A minibinder against a Draconibacterium halophilum radical SAM protein

The starting design is an 81-residue minibinder that lays one strand alongside a strand of its target, the radical SAM C-terminal extension domain-containing protein from Draconibacterium halophilum. All structures and binding outcomes here come from computation, not measurement.

Target sequence, possibly a single domain: MDAINATAKRGIYTGAHLILGLPGESRETILAHADKMNELPITALKLHQLQLVKGTIMAKQMKTNPEWFQFYTADEYIDLTVDFIERLSPDIAIERFVSQSPKDLLISPDWGLKNFEFVAKVEKRLEERGTWQGKLRAKNE

Starting binder: SDYVLVGILTDEDGNAEPTTDFDKVDYSKYTQLWLMLMPKKPPRIAVFYDDIRDNGEDELAILSLDENGNASLDVYSDDDR

Predicted structure:
């Protein structure tokens, strides 16, 4: 941690990649990742959905242990994303809400949404719920 | 720590390398640091497909944790992986 904190002070652009909803993650566990992100000396965050990609070990795990995997509908993932954002420090810029899709390699998910459409739906959901990034952030000071 | 954490250091030319030993890095050589994260438990892998090096190219990255708690990141630039 101390070396990572020094990178931020040296002007190195520091961000993180995080998947929301790895196999076996509960809602509580996923939302607690925001507390971890708030502890890191990052200014940027790229959020990723769980993707089954052809040829990976994870795709093999799905065939043998499908019960480990829970995929969200787009609406469910939008709500989860908003719940996560409510707990995320407003000092962290979300540079990506969903990962790129390798069209010919992607097994799941297929929500039928381009990334900008997903972002628009998240922004609309924030407005509809009257909420914003950091509204529910844990304060440890 | 409850998380696996591997850093990707990227220089101004877009060349990148992974690290788990943040104290031994010569940061003067790099412009960006991207942290790849997943929870340590249960033991698993995480598969990322994105511009993870922030160099304009999408890549497949596999973050894994062995039974001894050692982290590794494997990056693949082609879809033949």
């Amino acid at each position: 941690m101390d070396a990572i904190n020094a990178t931020a002070k040296r002007g190195i652009y520091t961000g993180a990649h995080l998947i929301l909803g790895l196999p076996g993650e509960s809602r509580e566990t996923i939302l607690a990742h925001a507390d971890k992100m708030n502890e890191l000396p990052i200014t940027a965050l790229k959020l990723h959905q769980l993707q089954l990609v052809k040829g990976t070990i994870m795709a093999k795990q799905m065939k043998t242990n499908p019960e480990w995997f829970q995929f969200y509908t787009a609406d469910e993932y939008i709500d989860l994303t908003v719940d996560f954002i409510e707990r995320l420090s407003p000092d962290i810029a979300i540079e990506r809400f969903v990962s790129q899709s390798p069209k010919d390699l992607l097994i799941s998910p297929d929500w039928g949404l381009k990334n900008f459409e997903f972002v628009a739906k998240v922004e609309k959901r924030l407005e509809e719920r009257g909420t914003w990034q950091g509204k529910l952030r844990a304060k440890n000071e | 720590s409850d998380y696996v954490l591997v850093g990707i250091l990227t220089d101004e030319d877009g060349n990148a390398e992974p690290t788990t030993d943040f104290d031994k890095v010569d940061y003067s050589k790099y412009t960006q640091l991207w942290l790849m994260l997943m929870p340590k438990k249960p033991p698993r892998i995480a598969v990322f497909y994105d511009d993870i090096r922030d160099n304009g190219e999408d890549e497949l990255a596999i973050l894994s944790l062995d039974e001894n708690g050692n982290a590794s990141l494997d990056v693949y630039s082609d879809d033949d992986r």

Binder residues Thr31, Leu33, Leu35 and Leu37 form backbone hydrogen bonds along the target's Tyr13, Gly15 and His17. The next binder strand, Ile45 to Asp50, adds packing and a salt bridge. Each mutant is built on and compared with the template, meaning the best design so far.

The first mutant changes phenylalanine 22 to asparagine and tyrosine 27 to phenylalanine, and predicted binding is about the same. Position 22 lets go of target Ile4, while Phe27 still rests against target Thr7, Arg10 and Ile12, suggesting the hydroxyl is dispensable.

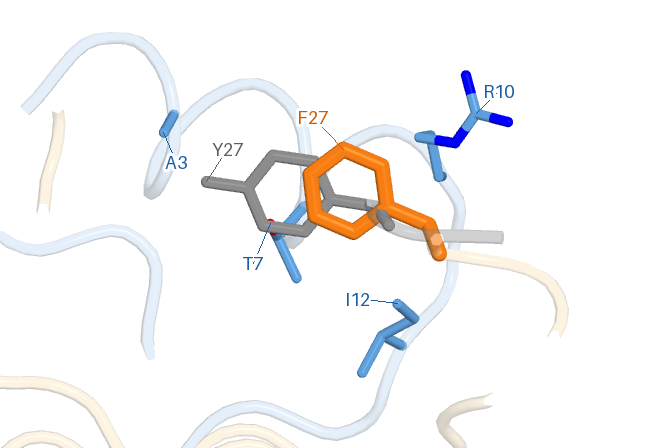
Tyrosine 27 to phenylalanine, with the old side chain gray, the new one orange, and target Thr7, Arg10 and Ile12 blue. In every panel, a dashed line is a polar contact in that particular model; the text goes by what most predictions agree on, which may be fewer bonds.

With phenylalanine 22 to leucine and threonine 31 to valine, computed binding goes down sharply. Leu22 leaves target Ile4 and only grazes target Ala3, and position 31 loses its backbone bond to target Tyr13. The strand pairing may be fraying, though neither edit can be blamed alone.

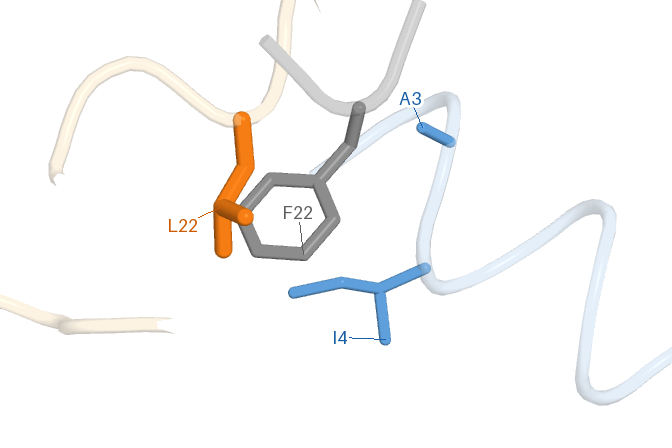
Phenylalanine 22 to leucine, near target Ala3 and Ile4.

Phenylalanine 22 to valine plus isoleucine 52 to lysine underperforms badly in silico. The old residues contact target Ile4 and His17 respectively. The mutant cannot be placed reliably, so there are no new contacts to explain the loss.

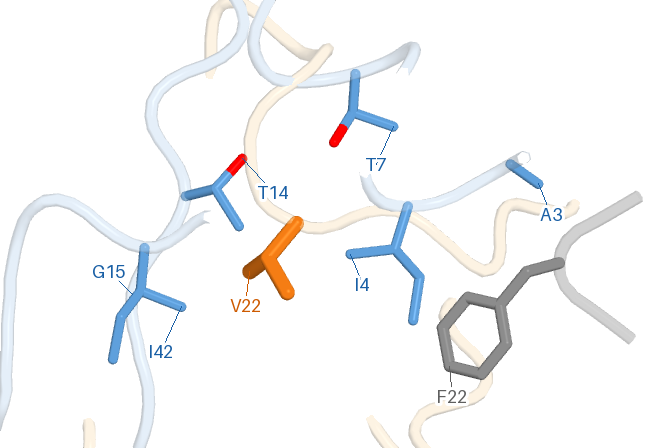
Phenylalanine 22 to valine, overlaid on the template's pose near target Ile4 and Thr7.

Changing serine 1 to tyrosine and phenylalanine 48 to asparagine weakens predicted binding. Phe48 lies against target His17, Leu18, Ile19 and His48, whereas the small, polar Asn48 bonds to the backbone of target Gln100. Tyr1 trades a faint contact with target Lys36 for a bond to the backbone of target Pro23, and the whole binder shifts.

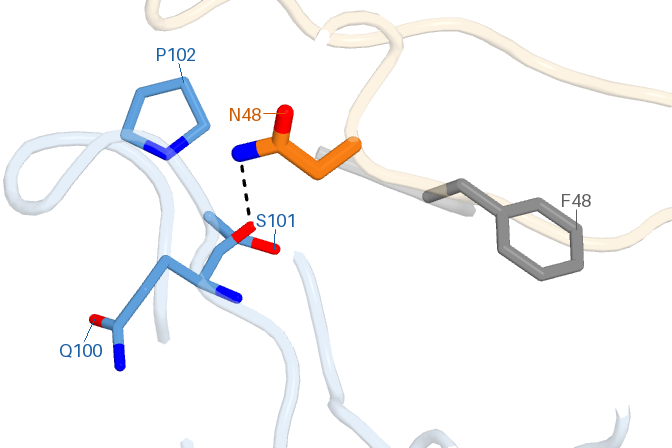
Phenylalanine 48 to asparagine near target Gln100, with the old binder overlaid on the new pose.

For tyrosine 3 to phenylalanine with phenylalanine 48 to threonine, the predicted effect is neutral. Phe3 loses the hydrogen bond to target His33 but still leans on that residue. Thr48 makes no lasting contact, so a ring there is apparently not essential.

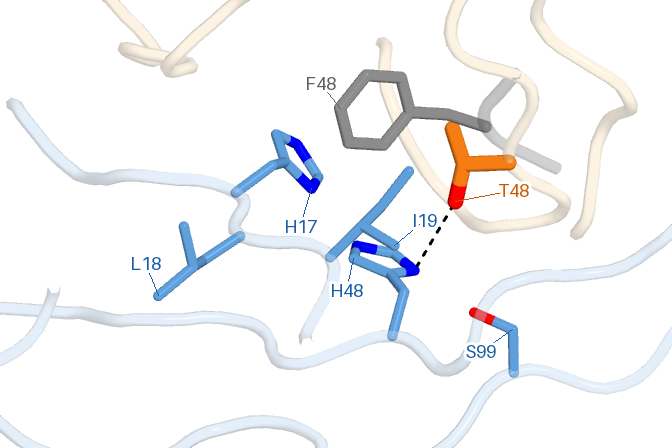
Phenylalanine 48 to threonine, beside target His17, Ile19 and His48.

Tyrosine 49 to glutamine with aspartate 58 to glutamine is predicted to destabilize the complex greatly, and no trustworthy pose emerges. In the template, Tyr49 covers the target's Gln100 to Pro102 loop and Asp58 touches target Gln100. Aromatic rings stack well on proline, which may be part of what is lost.

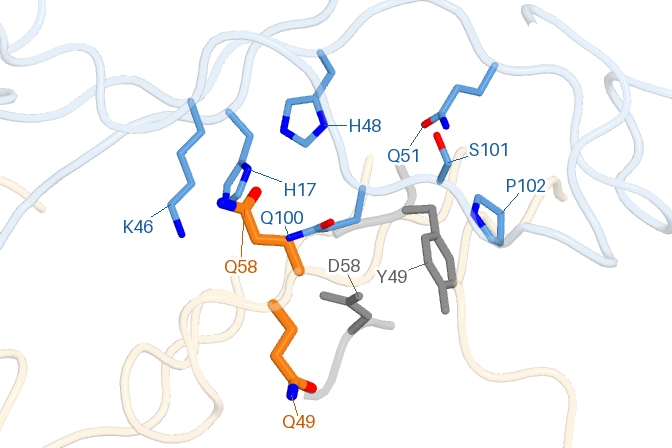
Tyrosine 49 and aspartate 58 to glutamine, overlaid on the template's pose near target Gln100 and Pro102.

Aspartate 23 to lysine and aspartate 50 to glutamate leave computed binding essentially unchanged. Position 23 still just brushes target Ala3. The longer Glu50 keeps the salt bridge to target Arg96 and adds one to target Lys46, a gain perhaps offset by lost packing on target His48 and Ser99.

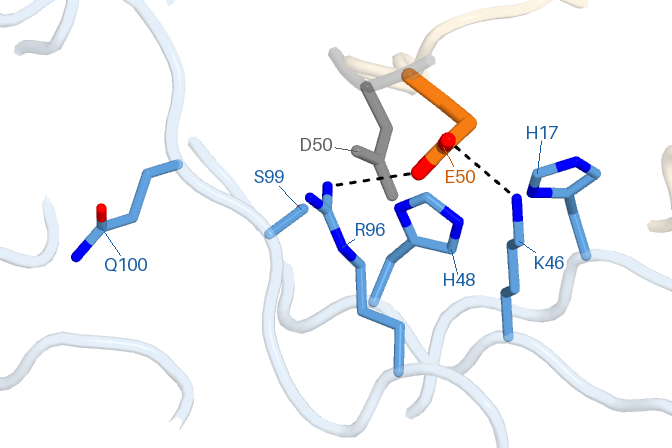
Aspartate 50 to glutamate, with target Lys46, His48 and Arg96.

Predicted binding is much weaker with leucine 35 to isoleucine and isoleucine 52 to serine, and the pose becomes uncertain. Leu35 normally fits among target Ile4, Ala16 and Leu40. Branching nearer the backbone could spoil that fit, or serine could be a poor substitute against target His17.

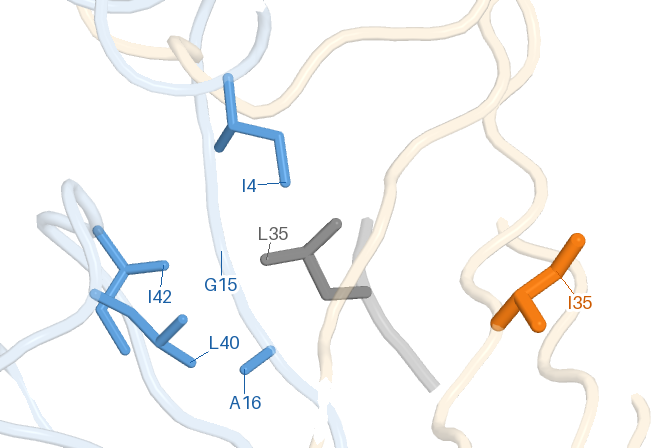
Leucine 35 to isoleucine, overlaid on the template's pose among target Ile4, Ala16 and Leu40.

Phenylalanine 22 to leucine with aspartate 23 to serine outperforms the template in silico, and both edits are carried forward. This time Leu22 keeps the hydrophobic contact with target Ile4, while Ser23, like the aspartate, hardly reaches target Ala3. These similar contacts do not explain the gain.

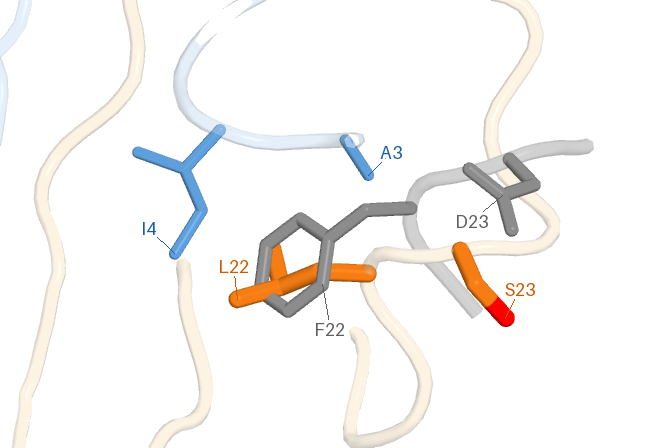
Phenylalanine 22 to leucine and aspartate 23 to serine, by target Ala3 and Ile4.

Next come tyrosine 27 to phenylalanine and isoleucine 52 to valine, and the predicted effect is strongly negative, with no dependable pose. The template's Tyr27 touches target Ala3, Thr7 and Ile12, and its Ile52 meets target His17. Since Phe27 is tolerated in the first mutant, suspicion falls on Val52, although the backgrounds differ.

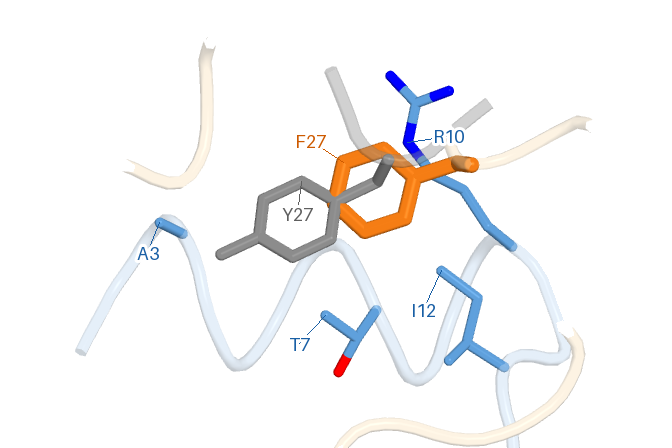
Tyrosine 27 to phenylalanine, overlaid on the template's pose near target Thr7 and Ile12.

Methionine 38 to arginine with aspartate 58 to tyrosine sends computed binding far down. Met38 packs against target Leu22, which the charged Arg38 scarcely reaches. Tyr58 extends its contact from target Gln100 to Ser101 and Pro102, but packing on target Thr56 and Ile57 disappears elsewhere, possibly outweighing that addition.

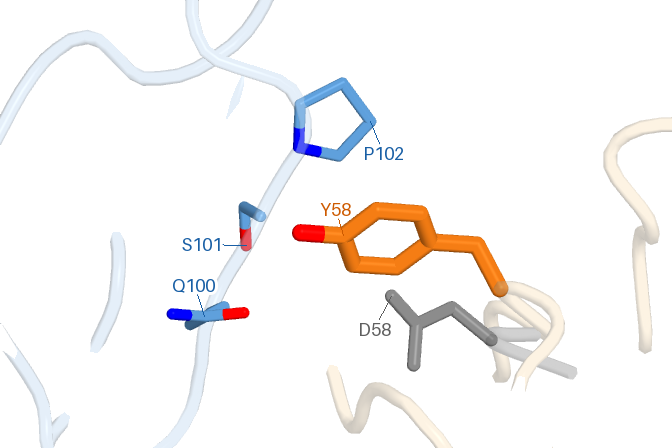
Aspartate 58 to tyrosine, with target Gln100, Ser101 and Pro102.

Threonine 31 to proline with isoleucine 45 to threonine is predicted to stabilize the complex, and this becomes the template. Pro31 keeps the backbone bond to target Tyr13 and may stiffen the loop entering the paired strand. Thr45 touches target Met58 as well as Ile57, while binder Tyr3 moves its hydrogen bond from target His33 to Glu25. Either edit could be responsible.

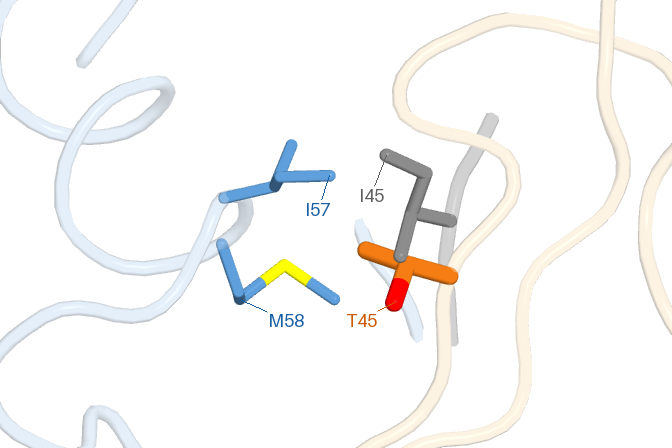
Isoleucine 45 to threonine, against target Ile57 and Met58.

Tyrosine 3 to isoleucine and valine 47 to leucine give weaker predicted binding. Ile3 gives up the bond to target Glu25 and the packing on target Thr29 and His33, probably for lack of reach. Leu47 holds target Val53 but loses target Thr56.

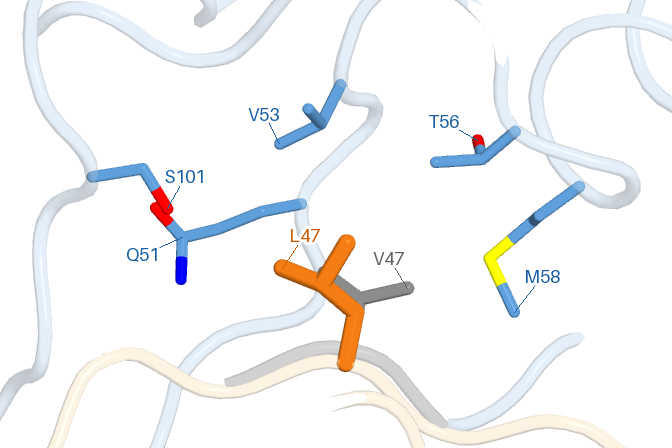
Valine 47 to leucine, near target Val53 and Thr56.

Leucine 35 to alanine plus isoleucine 52 to glutamate has a large negative predicted effect. Ala35 retains its backbone bonds, but its methyl group no longer reaches target Ile4, Ala16 or Leu40, likely leaving a hydrophobic gap. Glu52 loses what is by now only a faint contact with target His17.

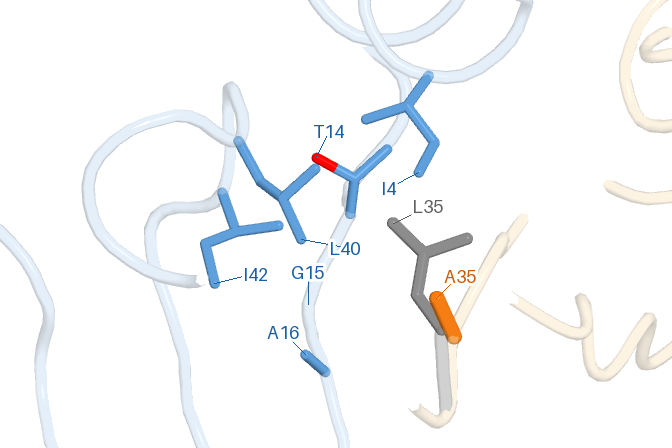
Leucine 35 to alanine, among target Ile4, Ala16 and Leu40.

With phenylalanine 48 to tyrosine and leucine 60 to alanine, the mutant underperforms in silico. Tyr48 stays on target His17 and His48 and adds target Ile19, while Ala60 falls short of target Val53. The cost could lie in that lost packing or in accommodating the hydroxyl.

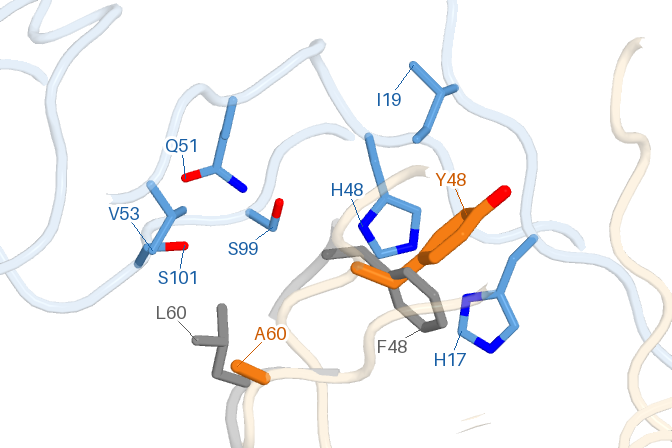
Phenylalanine 48 to tyrosine and leucine 60 to alanine, with target His17, His48 and Val53.

Threonine 45 to aspartate with phenylalanine 48 to lysine makes predicted binding far weaker. Asp45 bonds to the backbone of target Ile57 but leaves target Met58, and Lys48 keeps target His17 but not His48. Both edits put charge where neutral side chains pack, which plausibly carries a desolvation cost.

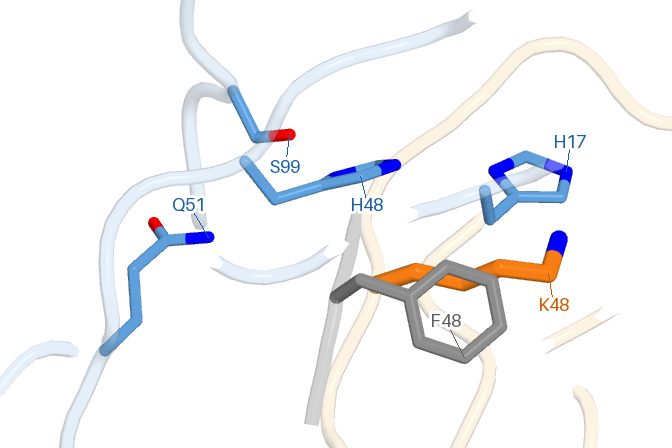
Phenylalanine 48 to lysine, beside target His17 and His48.

After proline 31 to valine and arginine 81 to asparagine, computed binding holds steady. Asn81 abandons a salt bridge to target Asp104 and packing on target Pro102 and Leu105, so these look optional. Val31 keeps the backbone bond to target Tyr13, unlike in the second mutant, suggesting that the bond matters more than the side chain.

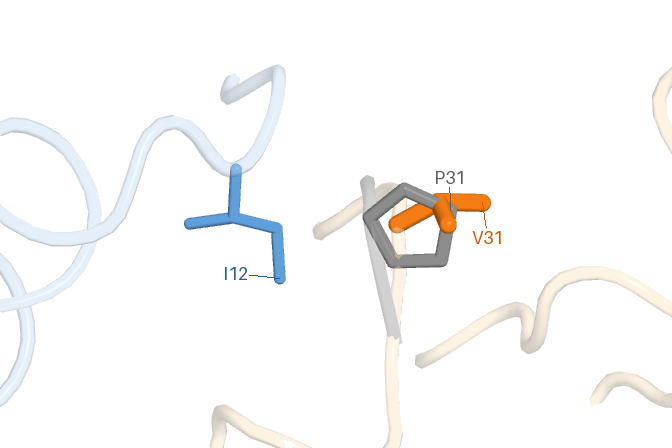
Proline 31 to valine, next to target Ile12.

Serine 23 to phenylalanine with tyrosine 27 to arginine performs on a par with the template in silico. Phe23 loses a marginal contact with target Ala3. Arg27 leaves target Thr7 but stays on Ile12, and new hydrogen bonds to the target's Thr14 and Tyr13 backbone may compensate.

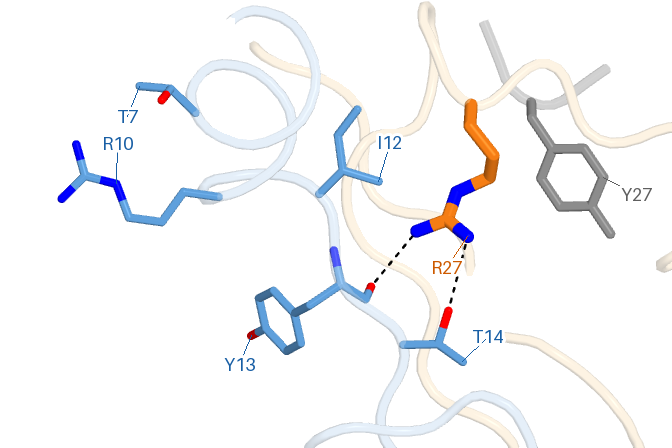
Tyrosine 27 to arginine, with target Ile12, Tyr13 and Thr14.

The best design overall carries phenylalanine 22 to leucine, aspartate 23 to serine, threonine 31 to proline and isoleucine 45 to threonine. Its predicted binding is much stronger than the starting design's, and its interface is confidently modelled.

Final binder: SDYVLVGILTDEDGNAEPTTDLSKVDYSKYPQLWLMLMPKKPPRTAVFYDDIRDNGEDELAILSLDENGNASLDVYSDDDR

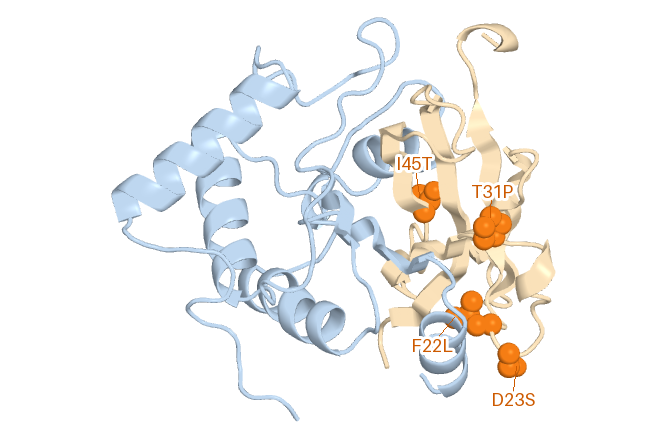
The final complex, with the target pale blue, the binder pale orange and the changed side chains as orange spheres.

The predictions favor a binder whose residues 31, 33 and 35 pair with the backbone of target Tyr13, Gly15 and His17. Trp34 lies across that strand, and Leu35 fills the hydrophobic patch at target Ile4, Ala16 and Leu40, with binder Leu22 also reaching Ile4. On the next strand, they favor compact, neutral residues at 45 and 47, a tyrosine at 49 over target Pro102, and an acid at 50 facing target Lys46 and Arg96. An aromatic residue at binder position 3 also appears useful, while 23, 27 and 81 accept quite different side chains.

The predictions argue against shrinking binder Leu35 or Leu60, adding charge at 38, 45 or 48, and replacing Ile52, where every substitution accompanies a large computed loss despite its modest contacts. Because all the edits come in pairs, these single-position preferences remain inferences.